Interviewer: The target is a TerB family tellurite resistance protein from Alteromonadales.

Target sequence: MVYEENIIKMALYVACNDGVLSEEEEEQLVKSSLLNFPSLEQNKIDFWIEEFFEEDLLLENYCDKIAGLEDRLIALKIAIETASADGLDLRENLALSRVISYWNISWEEITSV

Starting minibinder sequence: QTIYDMNLEEFRAQADRFLEEAREAVRELKAGAPGALSKDEILEAGETYYQLILPLVPGFSDESKALIREKYAEYLAIVN

Designer: All structures and outcomes here are computed predictions, not laboratory measurements.

Interviewer: What happens when the binder takes Gln51 to Asn and Pro55 to Ile?

Designer: Predicted affinity rises, making this the current lead. In helix 2, Pro55 has no steady partner, whereas Ile55 rests against target Trp107 and Thr111. Position 51 trades a backbone hydrogen bond for packing against that tryptophan. Covering the ring plausibly outweighs contacts lost at binder Arg17 and Leu52, though neither mutation can be credited alone.

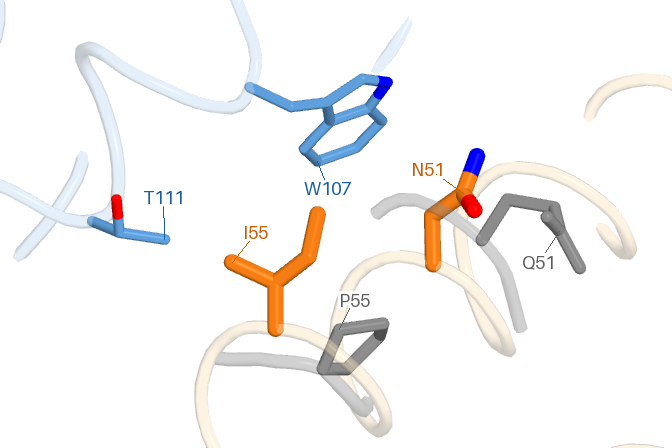
Pro55 to Ile and Gln51 to Asn beside target Trp107 and Thr111, with old side chains gray, new ones orange and target residues blue. These views use one predicted model apiece and draw its polar contacts as dashes; the discussion ignores those that don't recur across predictions.

Interviewer: What about Phe18 to Tyr, Ala45 to Ser and Leu52 to Ala?

Designer: That mutant is predicted to bind far worse. Tyr18, in helix 1, and Ser45, in helix 2, add hydrogen bonds to target Asn93 and the Leu90 backbone, respectively. These may not repay the cost of taking hydroxyls out of water, and Ala52 offers target Trp107 less nonpolar surface.

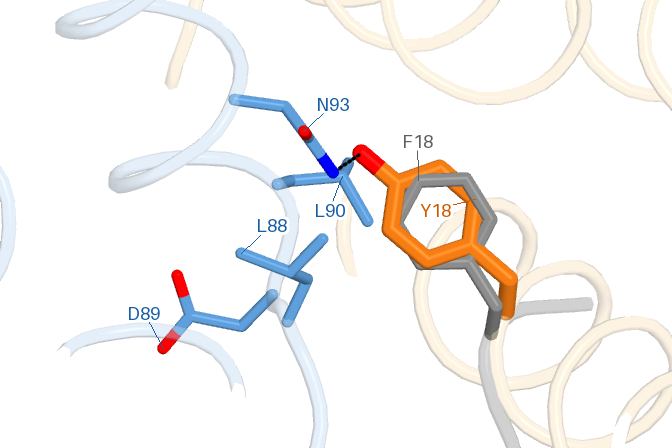
Phe18 to Tyr beside target Leu88, Asp89, Leu90 and Asn93.

Interviewer: And Thr2 to Ser, Tyr4 to Trp and Leu56 to His?

Designer: Predicted affinity falls. In the binder's opening loop, Ser2 loses threonine's packing against target Gln28 and Glu81, while Trp4 loses target Lys77. In helix 2, the more polar His56 gives up target Ile80, a natural partner for leucine.

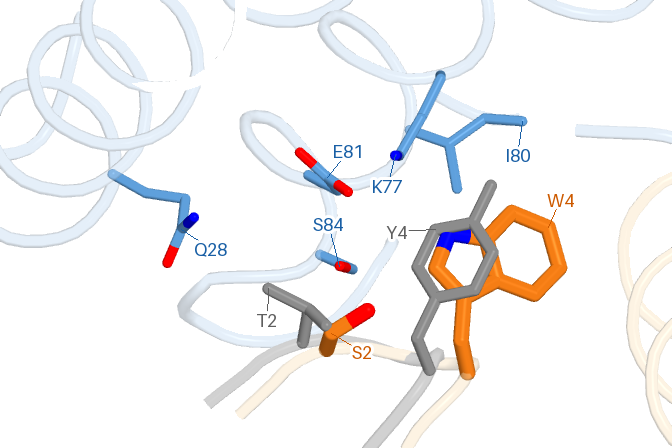
Tyr4 to Trp and Thr2 to Ser near target Gln28, Lys77, Ile80 and Glu81.

Interviewer: How do Phe18 to Ser, Glu21 to Pro and Glu41 to Thr fare?

Designer: Predicted affinity falls sharply, and the binder shifts position. Ser18 turns to target Leu88, giving up the ring's contacts with Asp89 and Leu90. Pro21 loses a hydrogen bond to the target's Leu90 backbone and may distort helix 1. Thr41, in helix 2, cannot keep the salt bridge to target Arg98.

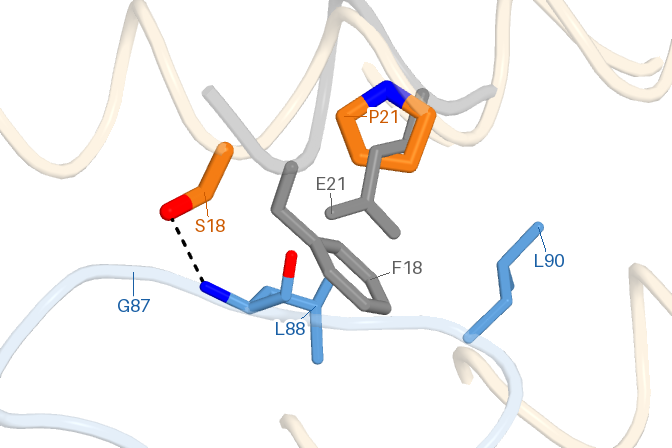
Phe18 to Ser and Glu21 to Pro near target Gly87, Leu88 and Leu90, with the old binder overlaid on the new pose.

Interviewer: What of Gln1 to Ser, Glu44 to Ala and Ile68 to Val?

Designer: This mutant is predicted to bind better and becomes the current lead. The contacts don't readily explain why. Ala44, in helix 2, surrenders a hydrogen bond to target Ser97 and a salt bridge to Arg98. Ser1 only grazes the target, and Val68, in helix 3, has no steady contact. Perhaps helix 2 settles differently, since Ala45 now meets target Asn93 and Thr48 meets target Trp107.

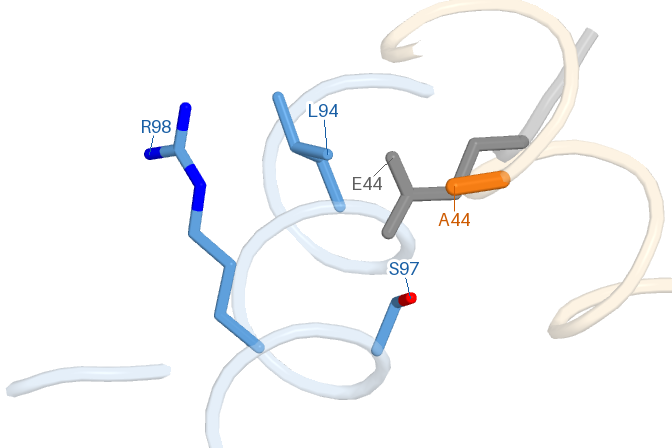
Glu44 to Ala beside target Leu94, Ser97 and Arg98.

Interviewer: From that lead, what do Glu41 to Leu, Leu56 to Ser and Tyr75 to Phe do?

Designer: Predicted affinity falls. Leu41 still touches target Leu94 but has no charge to pair with Arg98. Small, polar Ser56 abandons target Ile80 and Val113, and Phe75, in helix 3, loses a faint contact with target Leu90. Any of these losses could contribute.

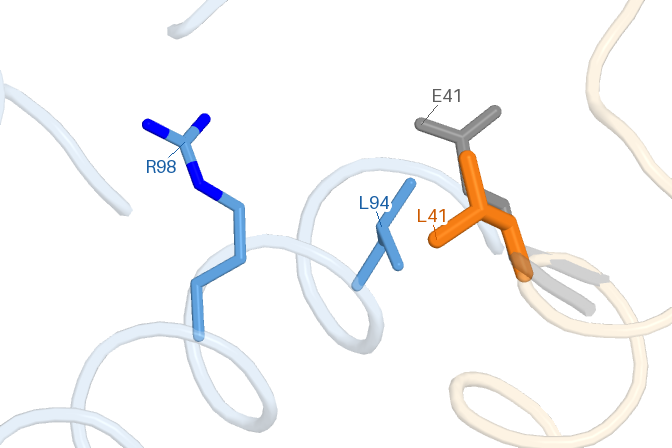
Glu41 to Leu beside target Leu94 and Arg98.

Interviewer: And Phe18 to Lys, Ala45 to Val and Leu56 to Asp?

Designer: The result is predicted to bind much worse. Lys18 replaces aromatic packing with hydrogen bonds to target Asn93 and the Leu88 backbone, while Val45 keeps alanine's partners. Asp56 loses target Ile80 and Val113, nonpolar residues that probably accommodate a charge poorly.

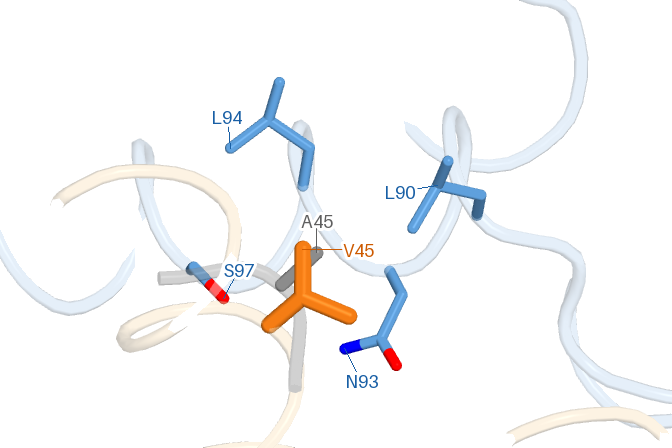
Ala45 to Val among target Leu90, Asn93, Leu94 and Ser97.

Interviewer: Suppose Phe18 to Lys comes with Ser1 to Val and Leu56 to Met?

Designer: Predicted affinity falls. Val1 remains peripheral, and Met56 offers nonpolar contact with target Ile80 and Ile110. Lys18 again swaps packing against target Asp89, Leu90 and Asn93 for hydrogen bonds. That makes the missing ring a suspect, although it never changes alone.

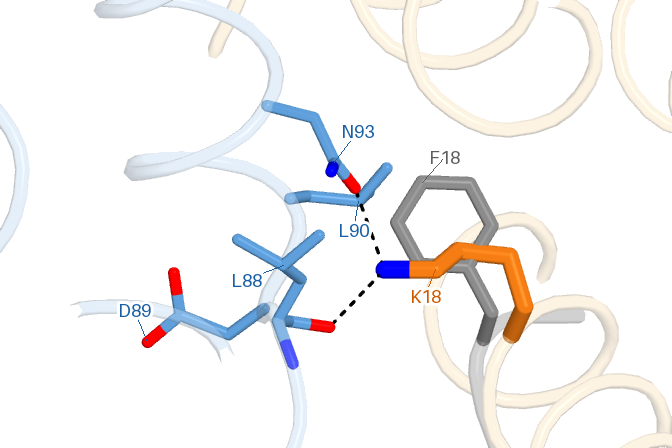
Phe18 to Lys beside target Leu88, Asp89, Leu90 and Asn93.

Interviewer: What about Thr2 to Gln with Tyr49 to Gln?

Designer: This pair is predicted to bind worse. Gln2 moves from target Gln28 and Glu81 to Ser84 and Ala85, and binder Ile3 loses its backbone hydrogen bond to that serine. In helix 2, Gln49 adds a hydrogen bond to target Asn93 but leaves Leu88, which probably prefers a ring against it.

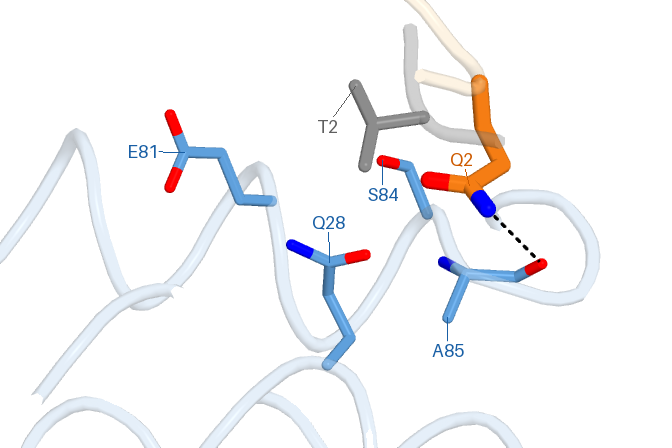
Thr2 to Gln near target Gln28, Glu81, Ser84 and Ala85.

Interviewer: And Glu47 to Ser with Tyr75 to Arg?

Designer: Predicted affinity falls steeply. Only glancing contacts disappear, those of Glu47 with target Trp107 and Tyr75 with target Leu90, so the interface doesn't explain a drop this large.

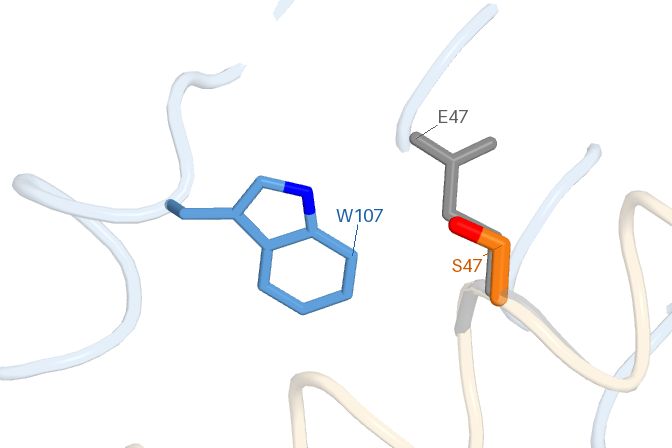
Glu47 to Ser near target Trp107.

Interviewer: How about Tyr4 to Trp, Glu21 to Val and Ala25 to Ile?

Designer: The mutant is predicted to bind worse. Trp4 adds packing against target Lys77 and Ile80, and Ile25, in helix 1, against target Leu90. Val21 removes a negative charge near target Asp89, but also the hydrogen bond to Leu90's backbone. Binder Gly35 loses its bond to target Arg91 too. Those bonds may matter more than the extra packing.

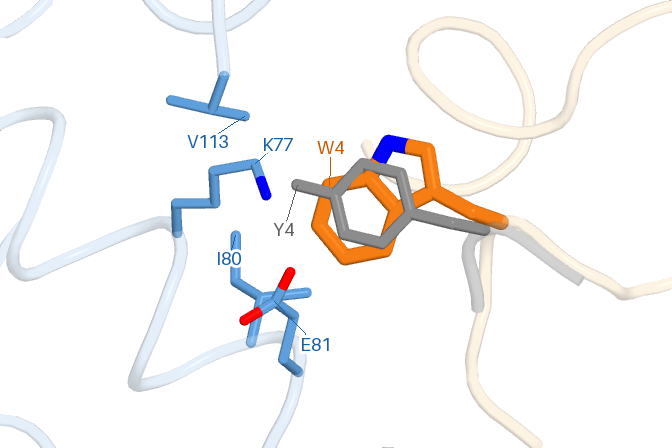
Tyr4 to Trp among target Lys77, Ile80, Glu81 and Val113.

Interviewer: What comes of Tyr49 to Phe and Asn51 to Val?

Designer: Predicted affinity is about unchanged, so the current lead stays. Phe49 preserves the contacts with target Leu88 and Asn93, suggesting that the hydroxyl is dispensable. Val51 still lies against target Trp107, although binder Ile55 loses some packing.

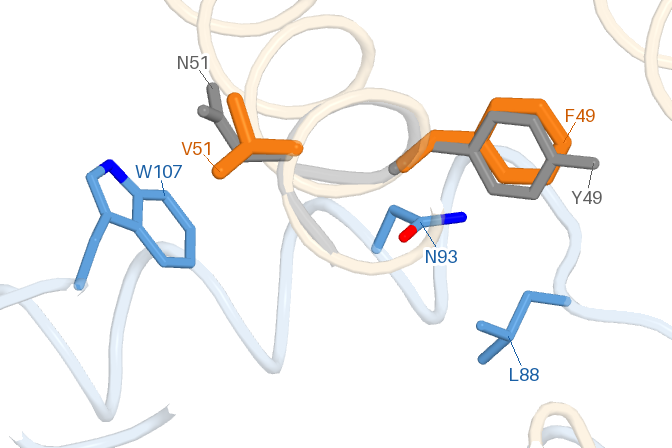
Tyr49 to Phe and Asn51 to Val with target Leu88, Asn93 and Trp107.

Interviewer: And Glu41 to Ser with Ala45 to Arg?

Designer: That one is predicted to bind far worse. Ser41 loses the salt bridge to target Arg98 and most contact with Leu94. Arg45 bonds to the target's Leu90 backbone, but may be too bulky for alanine's place. Binder Thr2 and Ile3 also lose contacts.

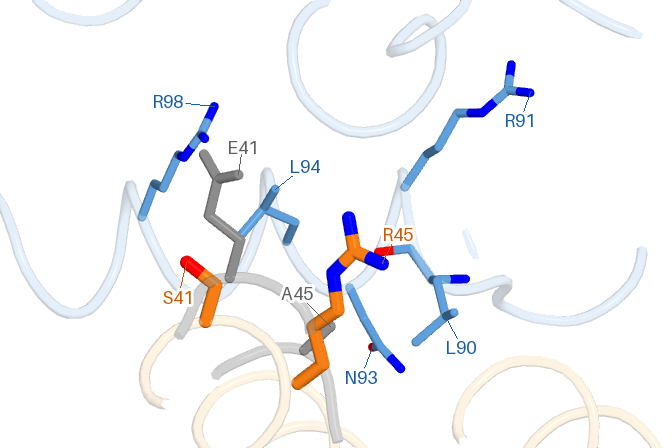
Ala45 to Arg and Glu41 to Ser near target Leu90, Asn93, Leu94 and Arg98.

Interviewer: What do Ala22 to Asn and Ala25 to Val do?

Designer: Predicted affinity holds roughly steady, and neither is kept. Both helix 1 positions only brush target Leu90 before and after, which may explain their tolerance.

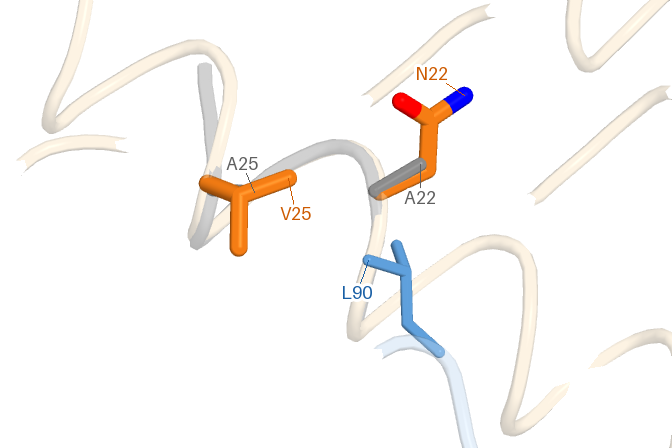
Ala22 to Asn and Ala25 to Val near target Leu90.

Interviewer: What about Gly35 to Asp, Glu47 to Ser and Asn51 to Gln?

Designer: This mutant is predicted to bind about as well, leaving the current lead in place. Loop residue 35 bonds to target Arg91 through its backbone, which aspartate also supplies, and Gln51 still meets target Trp107. Ser47 is tolerated here, pointing to Arg75 as the likelier cause of their earlier joint drop.

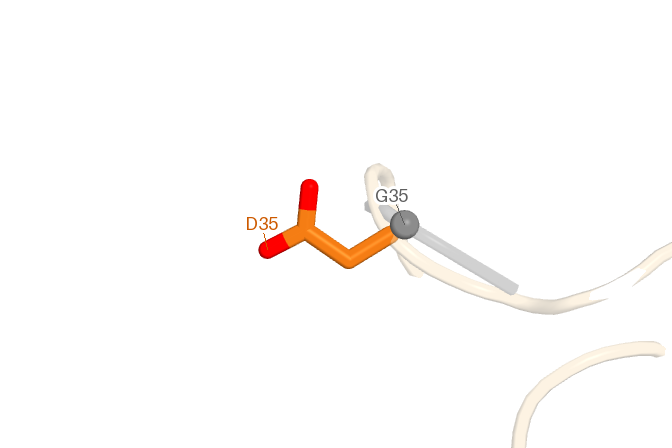
Gly35 to Asp, with no target residue near enough to be drawn.

Interviewer: And Thr2 to Ser with Ile3 to Thr?

Designer: Predicted affinity falls. Ser2 lets go of target Gln28 and Glu81, and Thr3 bonds to target Ser84 through its side chain instead of its backbone. With less nonpolar bulk, the loop may sit less snugly.

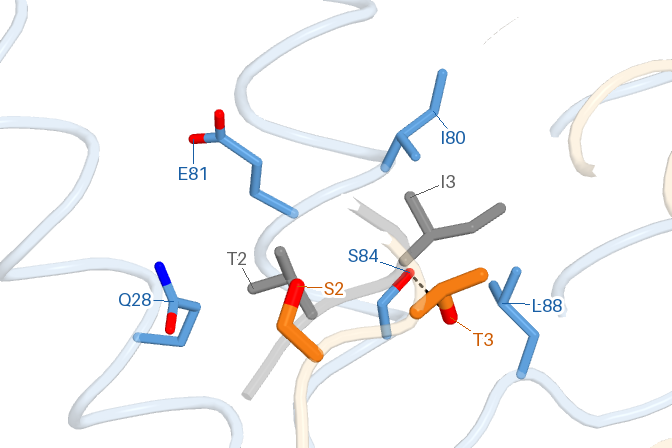
Ile3 to Thr and Thr2 to Ser near target Gln28, Glu81 and Ser84.

Interviewer: How does Thr2 to Ser fare with Leu37 to Val?

Designer: It is predicted to bind worse. Ser2 again loses threonine's packing, while the shorter Val37, in the loop before helix 2, exchanges target Arg91 and Leu94 for Leu90. Either mutation could be responsible.

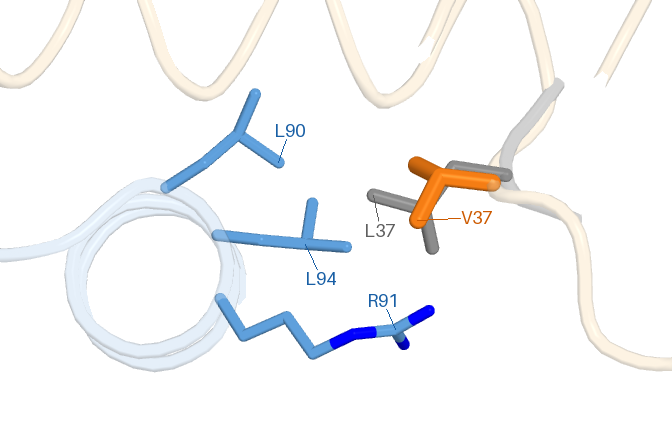
Leu37 to Val beside target Leu90, Arg91 and Leu94.

Interviewer: Which design comes out best overall?

Designer: The one carrying Gln1 to Ser, Glu44 to Ala, Gln51 to Asn, Pro55 to Ile and Ile68 to Val. It is predicted to bind better than the start, with a confidently modelled interface.

Final sequence: STIYDMNLEEFRAQADRFLEEAREAVRELKAGAPGALSKDEILAAGETYYNLILILVPGFSDESKALVREKYAEYLAIVN

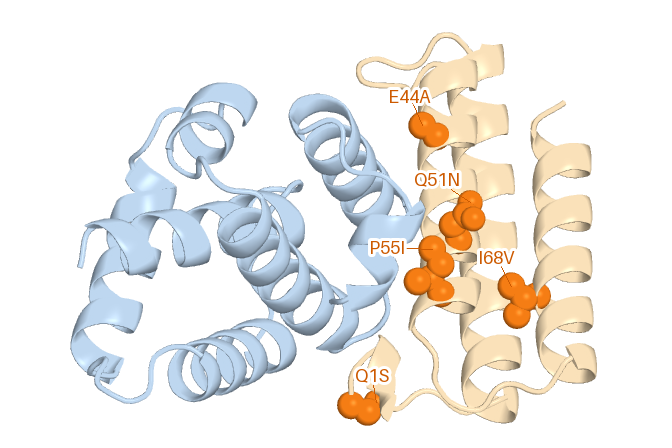
The final complex, with the target pale blue, the binder pale orange and side chains that differ from the start as orange spheres.

Interviewer: What does this target want from a binder?

Designer: Since mutations come in groups, individual preferences are inferences. The predictions favor a largely nonpolar face: Phe18 and a small Ala45 against target Leu90 and Asn93, an aromatic ring at 49 against target Leu88, Leu52 and Ile55 over target Trp107, and Leu56 against target Ile80 and Val113.

Around that face, they favor Glu41 pairing with target Arg98, Glu21 bonding to the target's Leu90 backbone, and Leu37 reaching target Leu94. In the opening loop, they favor keeping Thr2, Ile3 and Tyr4 by target Glu81 and Ser84. Binder positions 22, 35 and 51 appear more forgiving, and the salt bridge from 44 seems unnecessary.

They disfavor polar or charged replacements at binder positions 18 and 56, larger side chains at 45, proline at 21 and probably arginine at 75. Extra hydrogen bonds repeatedly fail to make up for lost packing.